Side-chain changes in a minibinder against a DUF6922 domain

The target is a bacterial DUF6922 domain-containing protein.

Target sequence: MKVDIPKQIRPFLWSYDVSKLDLEKDKKRIITNVLNLGTKEATDWLFSVFEKKDIIEAVENPLPGEWNKRSLHFWALFLDANEGNITRQVL

Starting binder sequence: SALSPAKRAAVRRVGERMARDRSLRPKRDAFVSAMARMLGVSEADVERELRRVARRHGMSFDELDDQ

All structures and outcomes described here are computed predictions, and none has been verified by experiment.

1. The predicted effect of p.Asp29Arg on binding is detrimental. In the starting binder, Asp29 on helix 2 rests against the target's Lys40; with arginine there, the binder cannot be placed reliably. Swapping a negative charge for a positive one beside a lysine plausibly causes repulsion. The starting design remains the parent sequence.

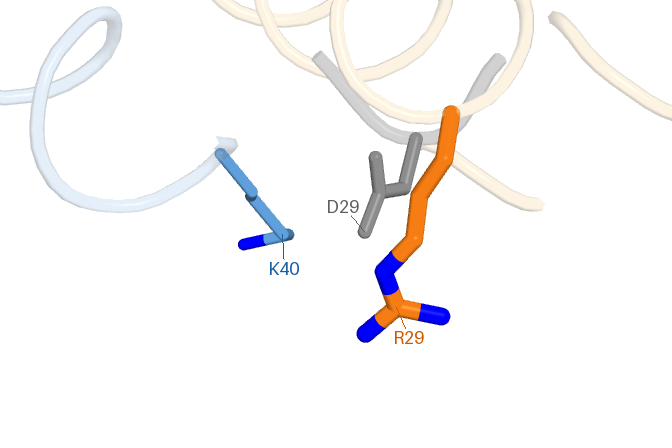
The p.Asp29Arg change, with the old side chain in gray, the new one in orange and target Lys40 in blue. Only one of the repeated predictions is pictured each time, with dashes for its possible hydrogen bonds; a bond that most other predictions lack is treated as absent in the text.

2. In mutant p.Arg37His, predicted target binding is greatly enhanced. Arg37, on binder helix 2, lies against target Phe47. Histidine keeps that contact, adds target Ser48 and hydrogen-bonds to target Asp44. Other contacts form too, including a salt bridge from binder Arg13 to target Asp80, so the gain need not come from the histidine's own interactions. The change is carried forward.

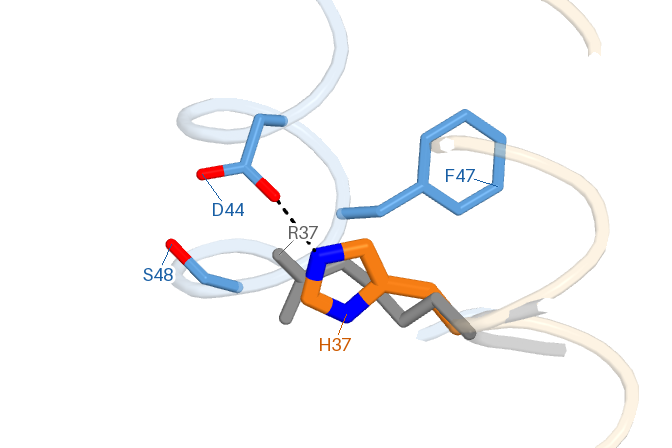
The p.Arg37His change beside target Asp44, Phe47 and Ser48.

3. After p.Ala10Glu, the modelled affinity for the target is higher. Ala10, on binder helix 1, touches target Asn82, whereas the glutamate only grazes target Phe78. The benefit may be indirect: binder Arg13 leaves target Ala81 and gains hydrogen bonds to the backbone of target Leu77 and Phe78, while the backbone of binder Arg22 bonds to target Arg70. Glu10 joins His37 in the parent sequence.

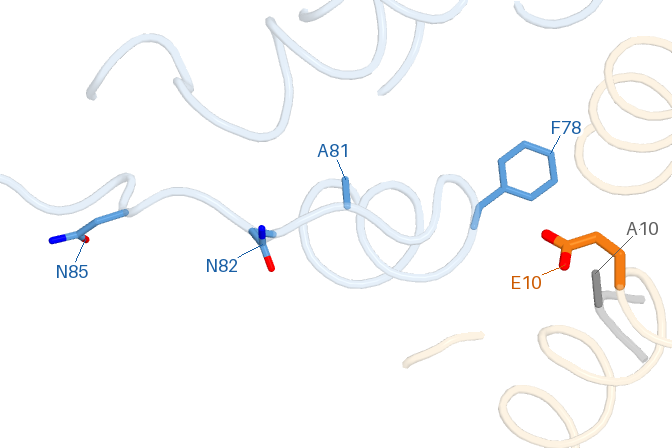
The p.Ala10Glu change with target Phe78, Ala81, Asn82 and Asn85.

4. If p.Leu24Asn is made, the binder is expected to bind the target worse. Leu24, in the loop between binder helices 1 and 2, sits against target His73; the asparagine meets target Arg70 instead. Binder Arg22 and Ser23 both lose their backbone hydrogen bonds to that arginine, suggesting that leucine's nonpolar contact helps position the loop. Leucine stays.

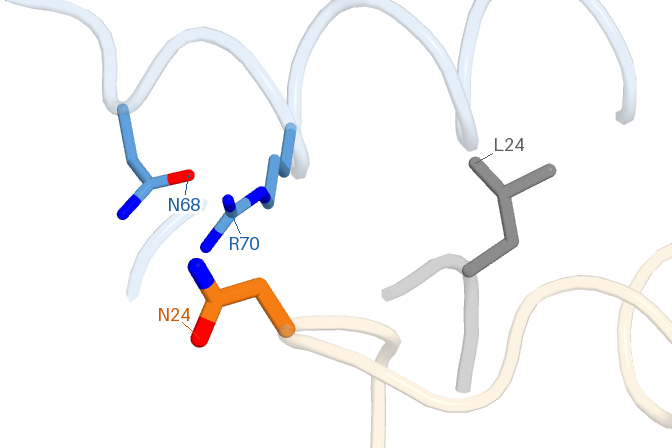
The p.Leu24Asn change near target Asn68 and Arg70, with the old binder overlaid on the new pose.

5. Relative to the parent sequence, p.Ala30His greatly weakens the predicted association. Ala30, on binder helix 2, puts its methyl group against target Thr43. Histidine hydrogen-bonds to that threonine and also reaches target Gly38 and Trp75, but binder Val14 and Met18 come off target Phe74, and binder Lys27 loses its hydrogen bond to the backbone of target Leu37. The ring probably needs more room than this site offers, and it is not kept.

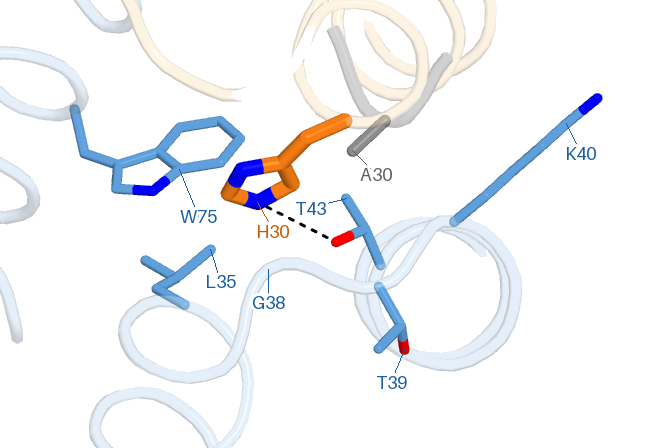
The p.Ala30His change among target Leu35, Gly38, Thr39, Lys40, Thr43 and Trp75.

6. Predicted binding to the target, given p.His37Ser, stays about level. Binder His37 hydrogen-bonds to both the side chain and backbone of target Asp44 and leans on target Phe47 and Ser48, while serine makes no lasting contact. Those histidine interactions therefore seem dispensable in this background. With nothing gained, the parent sequence keeps His37.

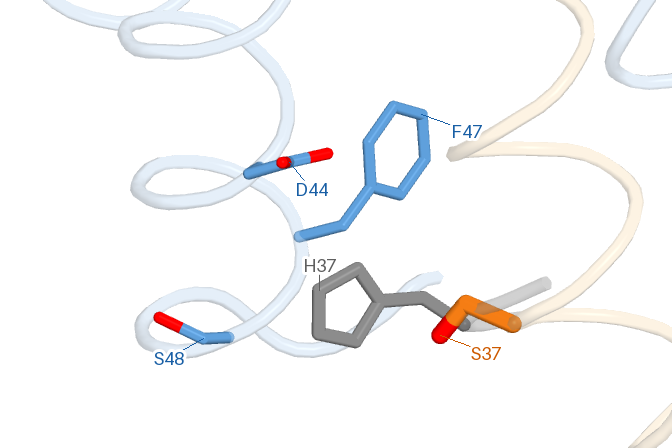
The p.His37Ser change beside target Asp44, Phe47 and Ser48.

7. The computed effect of p.Ser23Glu on binding is roughly neutral. In the binder loop, Ser23 holds target Arg70 through a backbone hydrogen bond, and glutamate engages it through a salt bridge. An exposed ion pair often yields little because water competes for both charges, and binder Lys27 also loses its bond to target Leu37. Serine is retained.

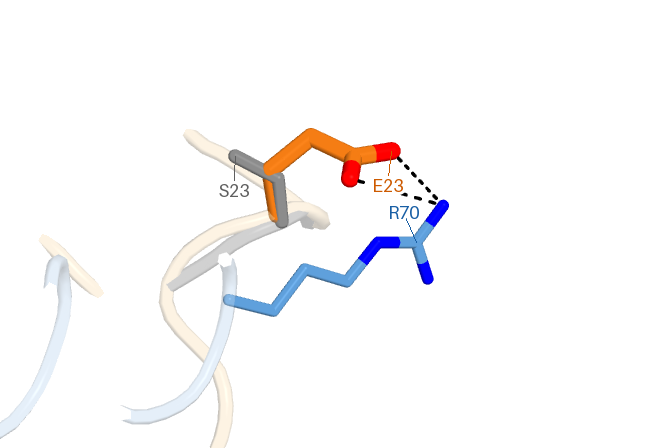
The p.Ser23Glu change with target Arg70.

8. In mutant p.Met35Phe, predicted target binding is sharply diminished. Both side chains reach from binder helix 2 to target Phe78, so the visible losses lie elsewhere: binder Ser23 releases target Arg70, and binder Lys27 releases target Leu37 and Thr39. A rigid ring may be unable to fit where flexible methionine does without disturbing the loop's contacts. The change is dropped.

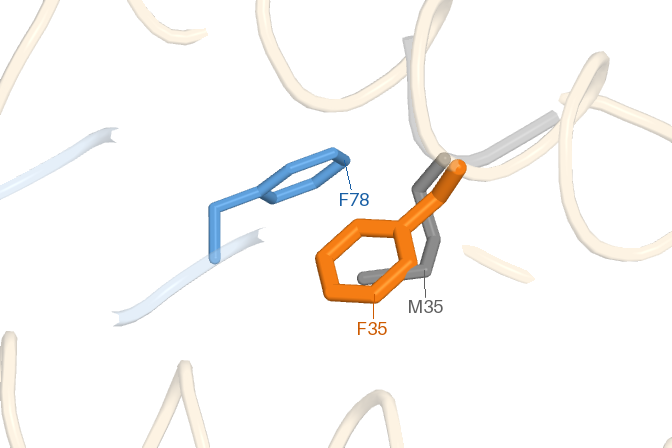
The p.Met35Phe change with target Phe78.

9. After p.Asp29Pro, the predicted affinity is much lower. Binder Asp29 touches target Lys40, but proline finds no stable partner, and binder Val14, Arg22 and Lys27 lose contacts as well. Proline lacks an amide hydrogen and may distort helix 2. Like the arginine in round 1, it also removes a carboxylate from beside the lysine, which could contribute to both results. Aspartate stays.

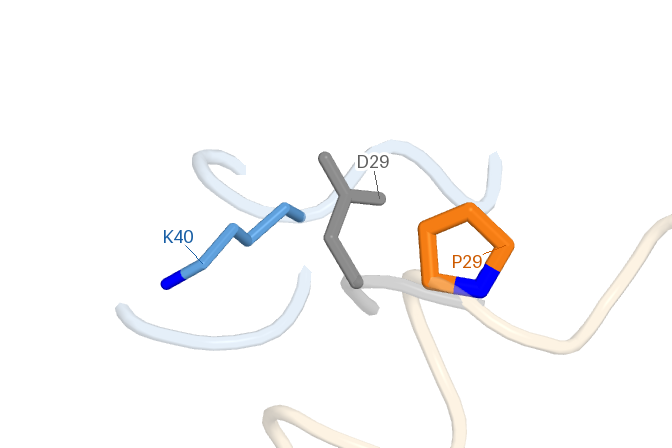
The p.Asp29Pro change beside target Lys40.

10. If p.Arg13Lys is made, the binder is expected to bind far worse. From binder helix 1, Arg13 forms a salt bridge with target Asp80 and hydrogen-bonds to the backbone of target Leu77 and Phe78, near the end of a helix. The lysine variant gives no trustworthy arrangement of the complex. Since the charge is conserved, the likely requirement is arginine's flat guanidinium group, which can donate hydrogen bonds in several directions at once. Arginine is kept.

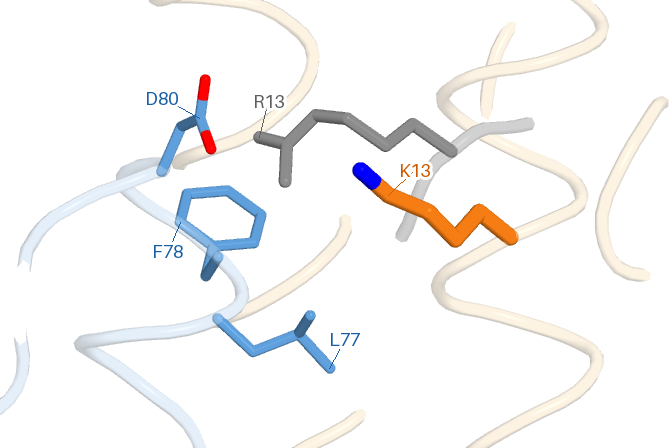
The p.Arg13Lys change with target Leu77, Phe78 and Asp80.

11. Relative to the parent sequence, p.Met38Thr greatly weakens the modelled association. Met38, on binder helix 2, spans target Phe47, Lys52 and Phe78. Threonine still touches both rings but no longer reaches the lysine, and its short, branched, polar side chain probably fills the space poorly. Binder Met18, Lys27 and Asp29 lose contacts, and new links from binder Ser33 to target Lys40 and binder Asp66 to target Arg70 do not compensate. Methionine remains.

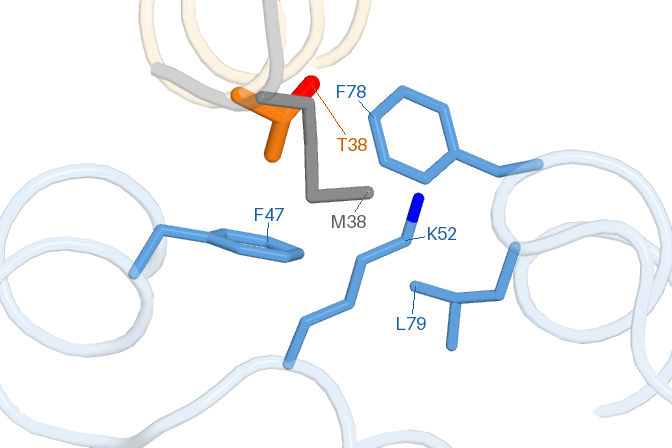
The p.Met38Thr change among target Phe47, Lys52, Phe78 and Leu79.

12. Predicted binding to the target, given p.Ala30Gly, drops steeply. Glycine removes the methyl group that binder Ala30 sets against target Thr43, and the resulting complex is too uncertain to read contacts from. Lost packing and glycine's poor helix propensity are both plausible causes. Together with round 5, this suggests a narrow size tolerance, and alanine stays.

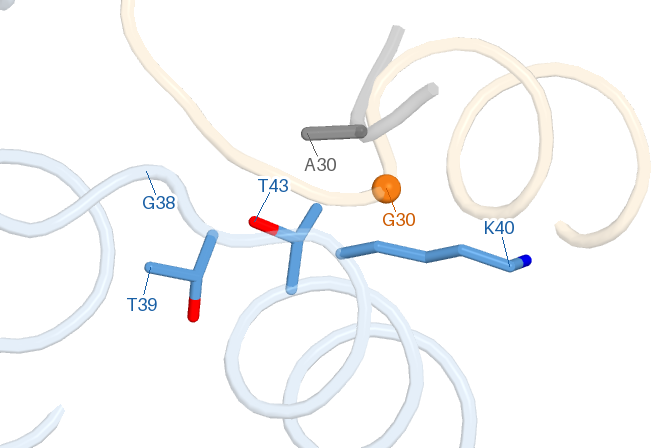
The p.Ala30Gly variant overlaid on the earlier design's pose, with target Gly38, Thr39, Lys40 and Thr43.

13. The predicted effect of p.Ala34Met on binding is severely detrimental. Ala34, on binder helix 2, nestles among target Phe47, Trp75 and Phe78. With methionine the whole binder shifts, placing the side chain against target Gly38, Lys40, Phe74 and Trp75, while binder Val14 and Met18 leave target Phe74. The aromatic cluster apparently accommodates a methyl group but not a long side chain, even a hydrophobic one. The change is discarded.

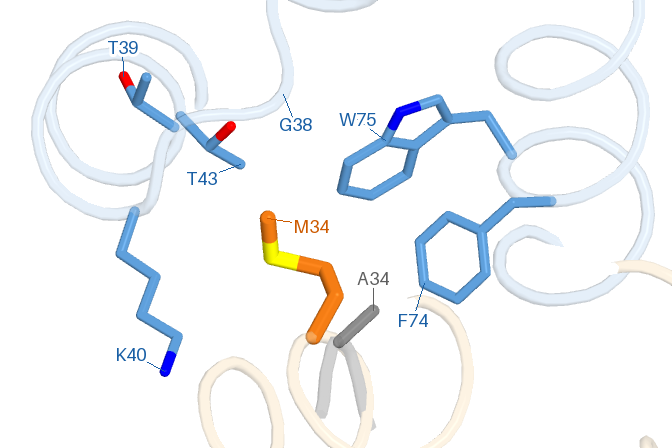
The p.Ala34Met change among target Gly38, Thr39, Lys40, Thr43, Phe74 and Trp75, with the old binder overlaid on the new pose.

14. In mutant p.His37Arg, predicted target binding is essentially preserved. The restored arginine touches target Phe47 and Ser48 but lacks histidine's hydrogen bonds to target Asp44. Reversing round 2 thus does not undo its large gain. The binder now carries Glu10, which may make position 37 less important, though the contacts do not settle this. His37 remains in the parent sequence.

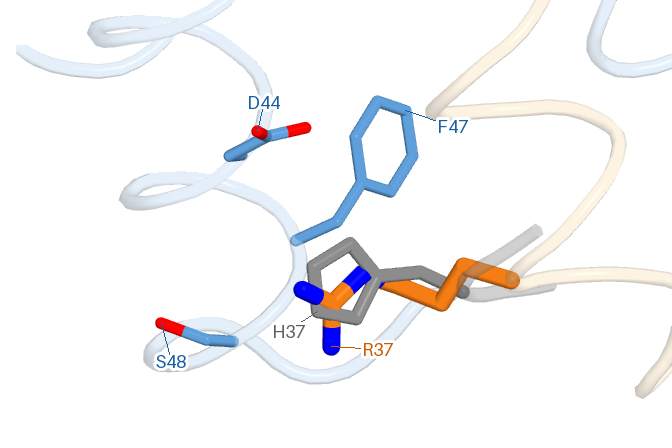
The p.His37Arg change beside target Asp44, Phe47 and Ser48.

15. After p.Arg17Asn, the computed affinity is about the same. Either side chain reaches from binder helix 1 to target Leu77, although binder Val14 loses touch with that leucine in the variant. Unlike position 13, this site seems to need neither arginine's charge nor its length. The parent sequence is unchanged.

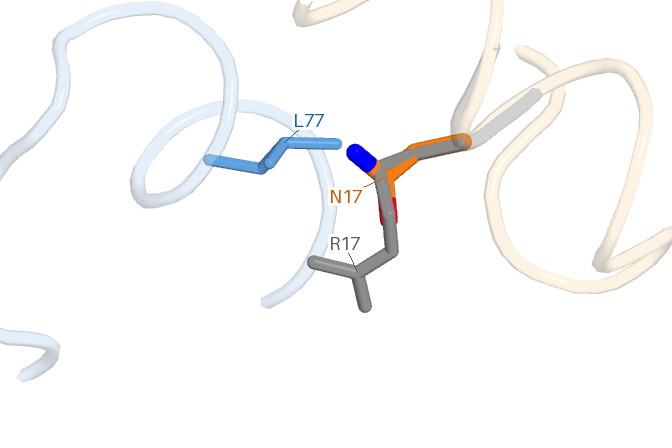
The p.Arg17Asn change with target Leu77.

16. If p.Ala30Val is made, the binder is expected to bind worse. Valine keeps alanine's contact with target Thr43 and adds target Thr39, Lys40 and Trp75. As with histidine here, however, binder Val14 and Met18 lose target Phe74, and binder Lys27 loses target Leu37. The penalty is milder, but the repeated pattern suggests that extra bulk pries neighboring contacts apart. Alanine is retained.

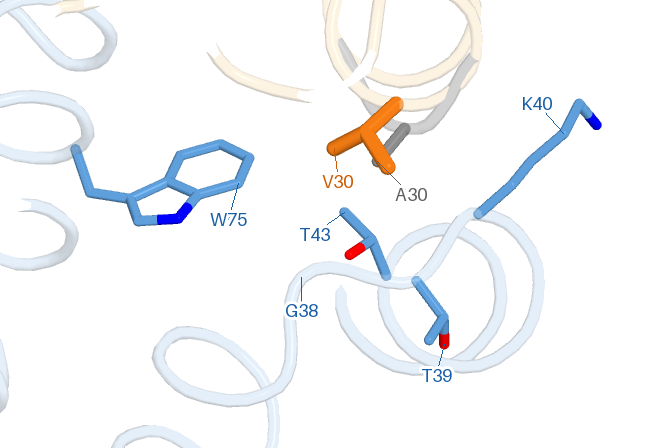
The p.Ala30Val change among target Gly38, Thr39, Lys40, Thr43 and Trp75.

17. Relative to the parent sequence, p.Leu24Tyr greatly weakens the predicted association. Tyrosine trades leucine's contact with target His73 for target Arg70 and Ser71. Binder Arg22 loses its backbone bond to target Arg70, binder Lys27 leaves target Thr39, and binder Val14 leaves target Phe74. Asparagine also abandons His73, so the loop's placement probably depends on leucine's particular shape and nonpolar surface. Tyrosine is not adopted.

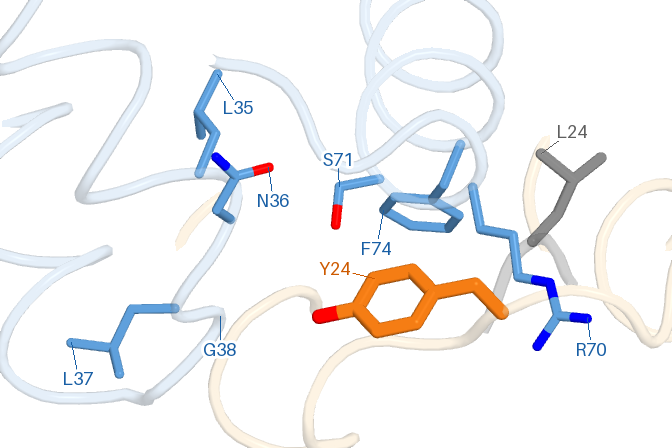
The p.Leu24Tyr change near target Leu35, Asn36, Leu37, Gly38, Arg70, Ser71 and Phe74, with the old binder overlaid on the new pose.

The best design overall comes from round 3 and combines p.Arg37His with p.Ala10Glu. It is predicted to bind far better than the starting binder, and its interface is modelled with confidence.

Final binder sequence: SALSPAKRAEVRRVGERMARDRSLRPKRDAFVSAMAHMLGVSEADVERELRRVARRHGMSFDELDDQ

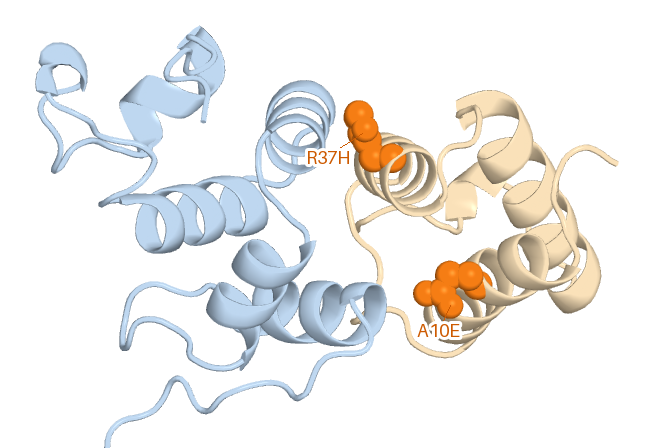
The final complex, with the target in pale blue, the binder in pale orange and the side chains that differ from the start as orange spheres.

The predictions favor a binder whose helix 2 fits closely against target Thr43 and the aromatic surface of target Phe47, Phe74, Trp75 and Phe78. On the binder, that means alanine at positions 30 and 34 and flexible, nonpolar methionine at 35 and 38. Binder Val14, Met18 and Phe31 also cover this surface, though they are untested. Around it, the favored binder residues are Arg13 for target Asp80 and the adjacent backbone, Leu24 against target His73, and Asp29 beside target Lys40. Binder Glu10 appears to help indirectly. With it present, position 37 accepts histidine, serine or arginine, while 17 tolerates asparagine and 23 glutamate.

The models argue against added bulk at binder positions 30, 34 and 35, threonine at 38, lysine at 13, asparagine or tyrosine at 24, arginine or proline at 29, and glycine at 30. A side chain that makes new contacts can still lower predicted affinity when the surrounding interface loses its fit.